Designing a minibinder against a GNAT family N-acetyltransferase

A lone phenylalanine sits among the many leucines and isoleucines of the binding site on this target, a GNAT family N-acetyltransferase from Eubacteriales. The site is mostly helical, with loops and strands contributing the rest.

Target sequence: MPIKLIRLDKSYIERVSNLLSDSFMDNPLIIYFLPDKEVRKKVLPKIYRSVADITMTIGNVYATSENLEGVIGVIDNNKRAINLNMIGAIIKALFINLPSLKDISLIDIIKKSKAISMNNYPNDVGRCFYIEMVAVDKRYRGQKYMSKLVREVLKEAKENNIKCILQTETKENFMRYEHLGFKLYNKIESIPDKLHHYVLIYNPGEDTID

Starting binder: SKMDANDLIKILFDRAEYYYSIYAYYMAKIEKAGGPGKASPETRKEAEEAKRLHQIFALLYLILKIAFN

The binder had 69 residues and met the target mainly through two helices. Nothing was measured: every structure and outcome here was computed by a model. Each step altered the template, meaning the best design so far, and was judged against it.

The first step was Q55→I in the binder's second helix, where glutamine lay against target L101 and L106. The change was predicted to be neutral and was dropped. Isoleucine touched the same leucines, so extra hydrophobicity apparently added little here.

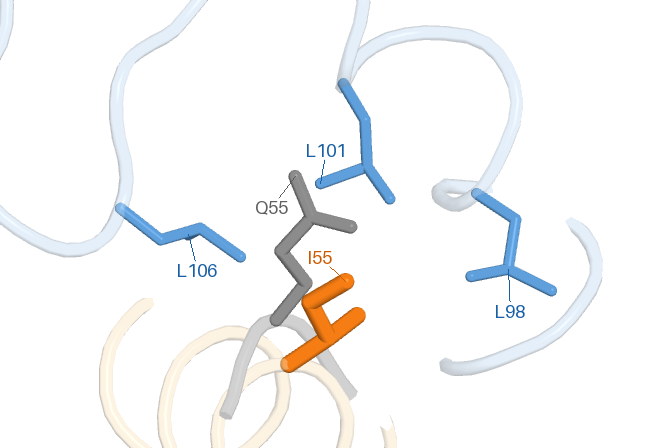
Q55→I beside target L98, L101 and L106, with the old side chain gray, the new one orange and target residues blue. These views use one predicted model apiece and draw its polar contacts as dashes; the text follows the consensus of the predictions, so the two can differ.

Next came F68→I, at the end of that helix, where the ring contacted target I54, I58, I75, R80 and M86. Predicted affinity fell. Isoleucine reached only target I58 and I75, suggesting that a smaller, branched side chain filled this hollow less well.

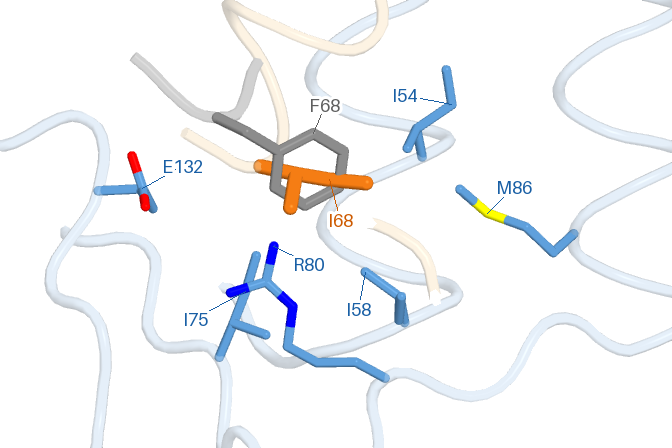
F68→I among target I54, I58, I75, R80 and M86.

Step 3 combined N6→P + L59→G + F68→Y. Binder N6 grazed target R80 and Y121, L59 rested on target N97 and L101, and F68 occupied its hollow. The modelled interaction got much weaker. Proline made no lasting contact, glycine hardly reached the target, and tyrosine kept only target I58 and I75. Lost packing and a helix destabilized by glycine are plausible causes, but the changes could not be separated.

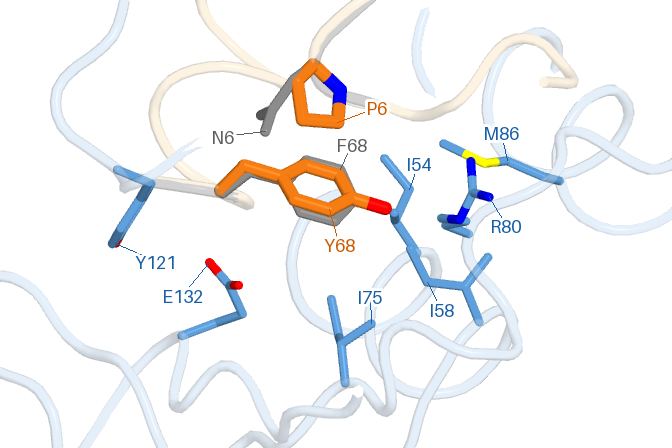
F68→Y and N6→P, with target I54, I58, I75, R80 and Y121.

Step 4 was M3→E + I66→Q + N69→D. Binder M3 paired backbones with target I82, I66 nestled among target I30, I47, Y48 and V51, and N69 hydrogen-bonded through its backbone to target Q167. Predicted affinity was far lower. The model could not place the binder reliably, leaving no new contacts to interpret. Replacing hydrophobic side chains with polar ones may have contributed.

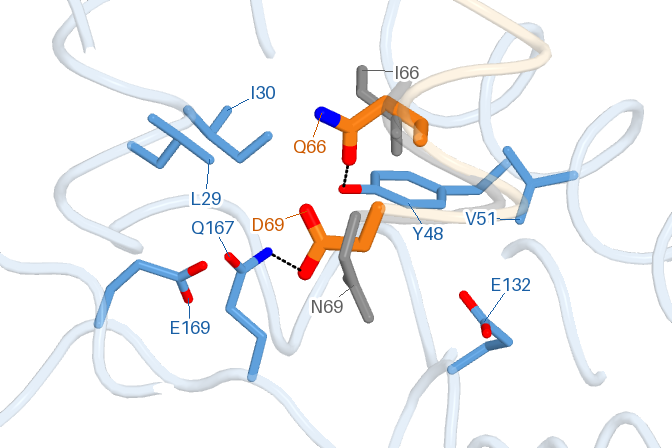
N69→D and I66→Q, with target I30, Y48, V51, Q167 and E169.

Step 5 turned to the first helix with F13→R, replacing a ring that lay across target I110, S113 and K114. Predicted affinity rose, and this design became the template. Arginine hydrogen-bonded to the backbone of target S113 and leaned on target M118, although binder E17 lost its salt bridge to target K114. Carbonyls are often exposed where a helix gives way to a loop, which may explain why a hydrogen-bond donor suited this spot.

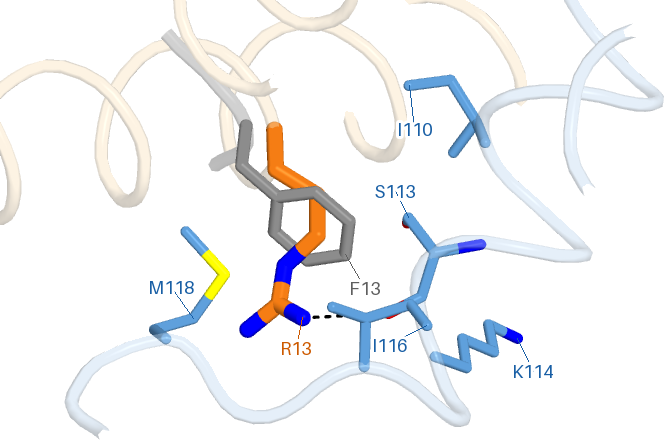
F13→R near target I110, S113, K114, I116 and M118.

In step 6, N6→E replaced an asparagine that only brushed target R80 and M118. Predicted affinity was essentially unchanged, and the template stood. Glutamate merely skimmed target M118, N119 and Y121, with no salt bridge of its own.

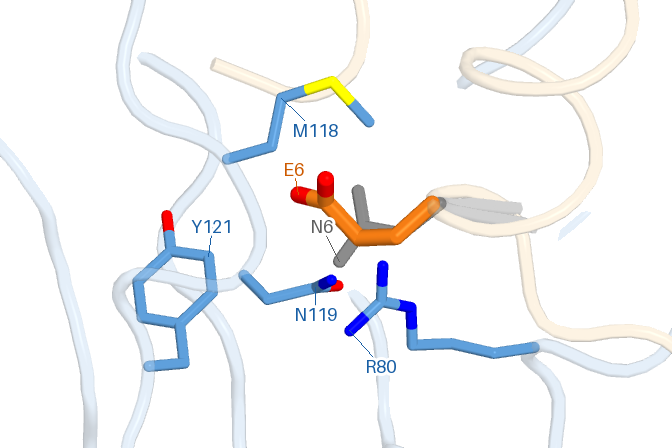
N6→E near target R80, M118, N119 and Y121.

Step 7 made L59→N, where leucine sat against target N97, L101 and L106. This was predicted to weaken binding greatly. Asparagine still touched the target, at L94, N97, L98 and L101, but proximity is not the same as a good fit. Burying an amide among leucines probably cost it hydrogen bonds to water that nothing replaced.

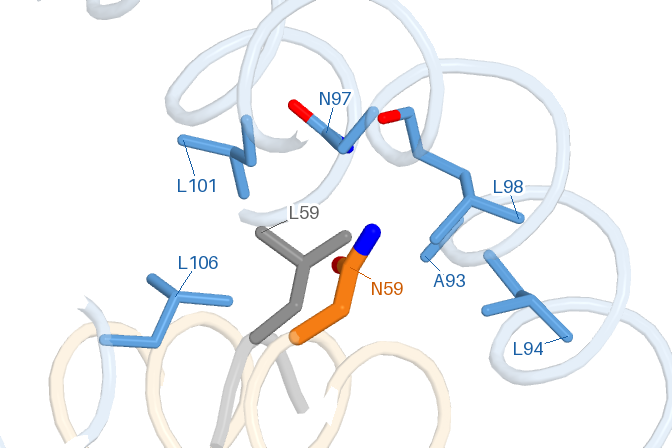
L59→N among target L94, N97, L98, L101 and L106.

Step 8 was A58→M, at an alanine facing target L106 and I110. The modelled interaction got weaker. Methionine added target I109, but binder A16, H54 and L59 lost their contacts with target I110, I107 and L106, respectively. The long side chain may have wedged the surfaces apart.

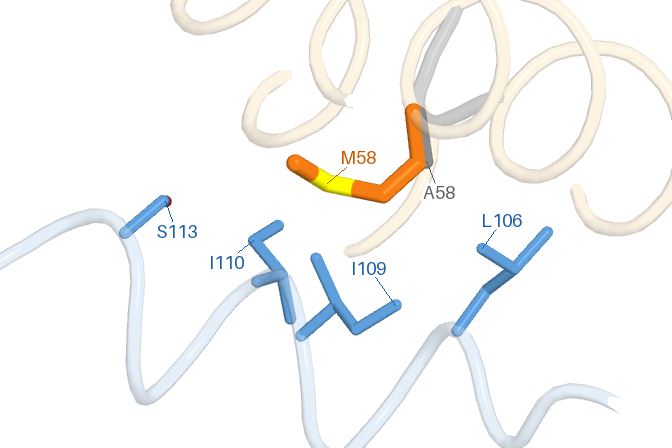
A58→M against target L106, I109 and I110.

In step 9, H54→M removed a histidine that touched target I107 and hydrogen-bonded to its backbone. Predicted affinity held level, so the change was not kept. Methionine lay against target I107 and I110, perhaps trading the hydrogen bond for packing of similar value.

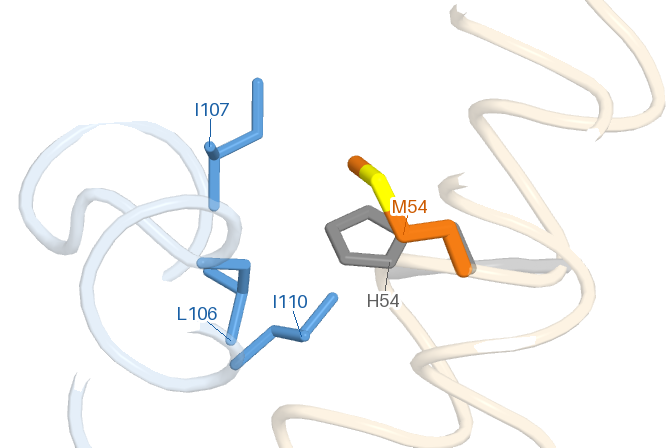
H54→M beside target L106, I107 and I110.

Step 10 joined A5→P + N6→E + H54→M. Binder A5 shared a backbone hydrogen bond with target R80, N6 brushed target R80 and M118, and H54 engaged target I107. Predicted affinity was higher, and all three changes entered the template. Proline settled against target R80 and I82, glutamate now formed a salt bridge with target R80, and methionine again covered target I107 and I110. Proline suits the start of a helix and may have positioned the glutamate. The other two changes had each been neutral alone, but proline was never tried by itself, so the gain belongs to the combination.

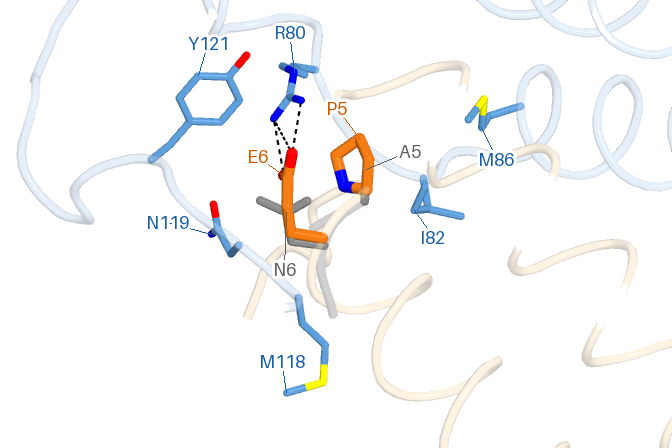
N6→E and A5→P, with target R80, I82, M118 and N119.

Step 11 introduced K2→Q + D4→Q + L59→Y. Binder K2 touched target A81 and bonded to the backbone of target N78, D4 grazed target R80 and I82, and L59 rested on target N97 and L101. The set was predicted to be neutral and was left behind. Binder Q2 had no stable contact, Q4 bonded to the backbone of target R80, and Y59 spread to target I47, S100, I104 and L106. There seemed to be room at 59 for a large, mostly nonpolar ring.

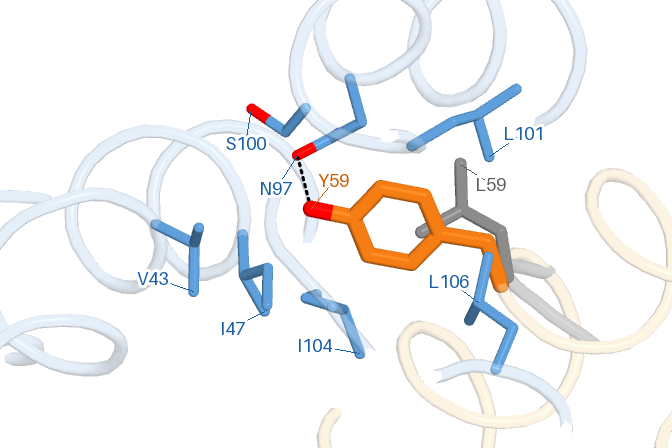
L59→Y among target I47, N97, L101, I104 and L106.

Step 12 was L59→Q + L60→F + F68→Q. The leucines faced the target helix bearing I90, L94, N97 and L101, while F68 now touched target I54, I58, M86 and E132. Predicted affinity fell sharply. Binder Q59 bonded to the backbone of target N97, F60 met target I54 and I90, and Q68 left the hollow for target Y121. Binder M3 also lost target I82. Earlier results at 59 and 68 make the glutamines plausible culprits, though neither was isolated.

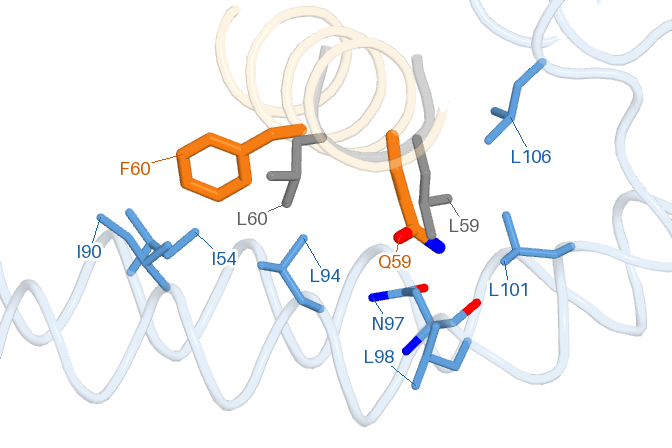
L59→Q and L60→F, with target I54, I90, L94, N97 and L101.

In step 13, R13→N shortened a side chain that bonded to the backbones of target S113 and I116 and touched target M118. The modelled interaction was about as strong as before, and arginine stayed. Asparagine still hydrogen-bonded to target S113 and touched target M118, suggesting that polar bonding mattered more here than positive charge.

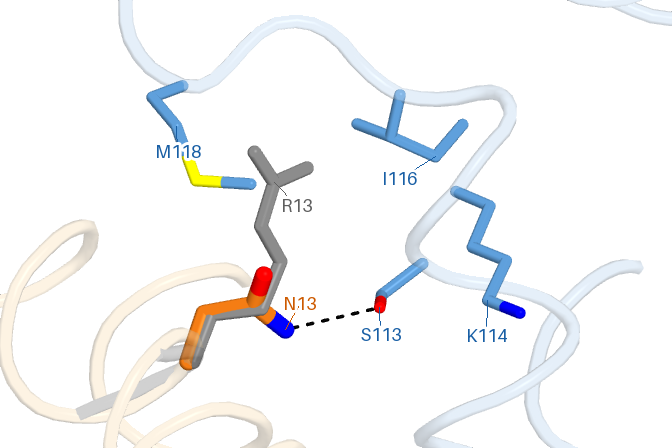
R13→N near target S113, I116 and M118.

Step 14 brought L8→W + F68→H + N69→K. Binder L8 lay on target I82, F68 filled its hollow, and N69 touched target L29 and bonded to target E169. Together they were predicted to be deleterious. Tryptophan kept target I82, histidine hydrogen-bonded to target E132, and lysine formed a salt bridge with target E169 and backbone bonds to target E132, M133 and V134. The binder shifted, however, losing the packing at 68 and the pairing of its M3 with target I82. Those losses may have outweighed the new polar bonds.

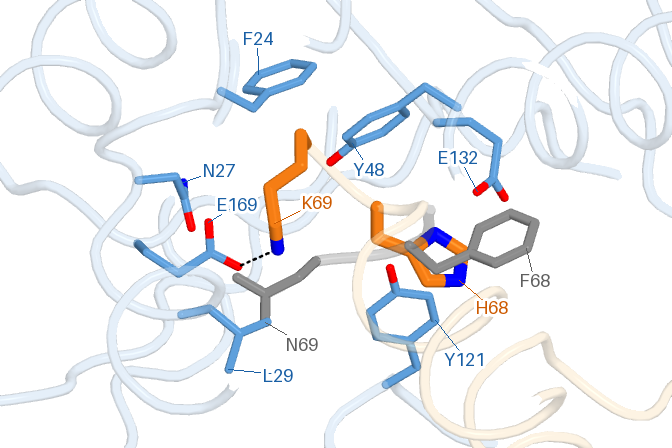
N69→K and F68→H near target F24, L29, E132 and E169, with the old binder laid onto the new pose.

Step 15 combined E6→F + R13→K + A67→Y. Binder E6 formed the salt bridge to target R80, R13 bonded to target S113 and I116, and A67 touched target V51. Predicted affinity was lower. Phenylalanine lay on target N119 and Y121, lysine kept the bond to target S113, and tyrosine extended to target I54, T55 and E132. The missing salt bridge or crowding at 67 could be responsible.

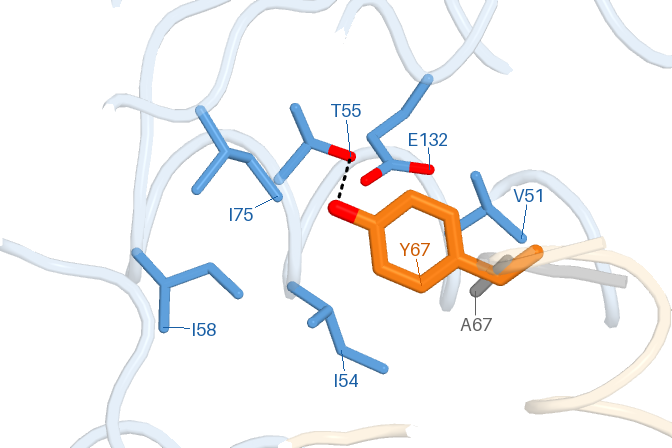
A67→Y among target V51, I54, T55 and E132.

Step 16 was K2→P + R13→K + Y61→G. Binder K2 engaged target N78 and A81, R13 reached target S113, I116 and M118, and Y61 lay against target F33, I109 and S113. Predicted affinity hardly moved, and the template was retained. Proline grazed target A81, lysine touched target S113 and M118 without a hydrogen bond, and glycine had no steady partner. Even the bonding at 13 thus appeared dispensable in this combination. The contacts do not explain why losing a whole tyrosine ring was tolerated.

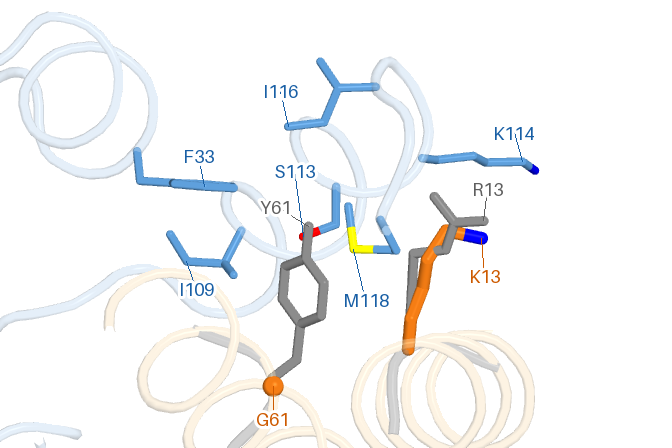
R13→K and Y61→G, with target F33, I109, S113 and M118.

In step 17, Y20→R + A58→V + A67→N altered residues touching target I107 and I110, L106 and I110, and V51, respectively. The result was predicted to be neutral and was not adopted. Arginine kept the tyrosine's contacts but came near the like charge of target K114. Valine added target I109, and asparagine hydrogen-bonded to target T55. Modest growth at 58 and 67 seemed tolerable, although gains and losses may have cancelled.

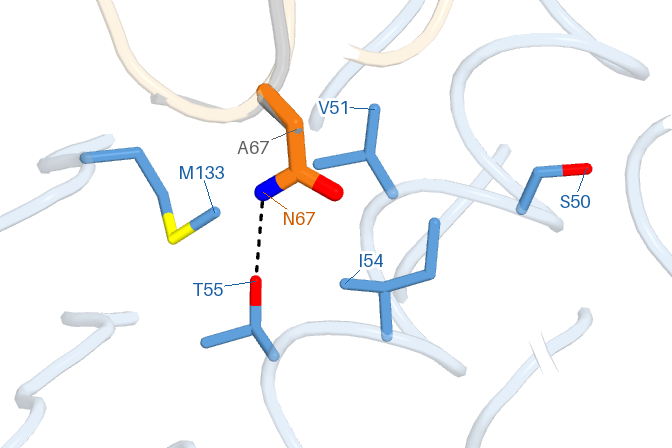
A67→N near target V51, I54 and T55.

Step 18 made I66→K, where isoleucine fitted among target I30, I47 and Y48. The modelled interaction got far weaker. Lysine retained only target I30, and the distant salt bridge from binder E6 to target R80 disappeared. A charge in this nonpolar pocket probably disturbed the whole fit, consistent with the predicted loss when glutamine was placed here in step 4.

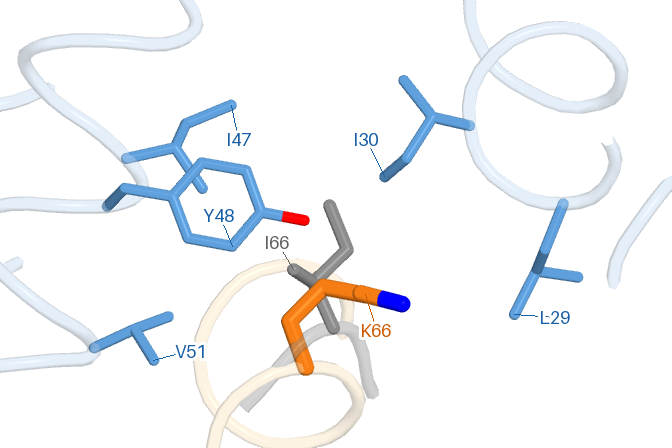
I66→K among target I30, I47, Y48 and V51.

The best design overall was the template from step 10, carrying A5→P + N6→E + F13→R + H54→M. Its predicted affinity was far higher than that of the starting binder, and its interface was modelled with confidence.

Final binder: SKMDPEDLIKILRDRAEYYYSIYAYYMAKIEKAGGPGKASPETRKEAEEAKRLMQIFALLYLILKIAFN

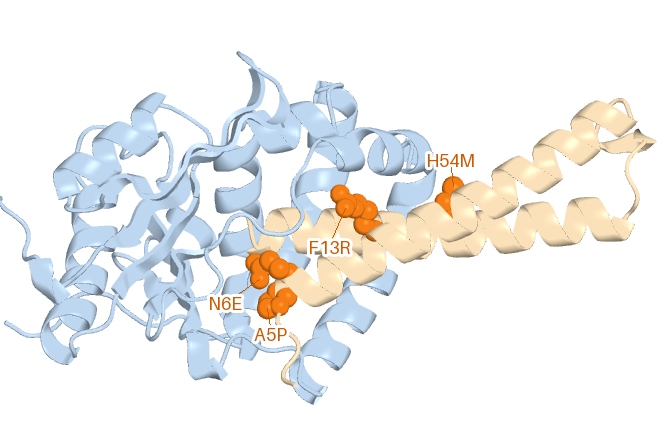
The whole final complex, with the target pale blue, the binder pale orange and side chains that differ from the start as orange spheres.

The predictions favor a hydrophobic second helix carrying the interface through binder positions 59, 66 and 68. Position 59 suited leucine, and apparently tolerated tyrosine, against target N97 and L101. Position 66 favored isoleucine in the pocket of target I30, I47 and Y48, and position 68 favored phenylalanine against target I54, I58 and M86. Positions 58 and 67 appeared best kept small, while 54 and 55 accepted polar or nonpolar side chains.

Along the first helix, the predictions favor a polar residue such as arginine at 13, near target S113 and M118, and proline at 5 with glutamate at 6 beside target R80, a pair that helped in the company of methionine at 54. They argue against glycine or amides at 59, polar or charged residues at 66, smaller or more polar replacements at 68, and long or bulky side chains at 58 and possibly 67.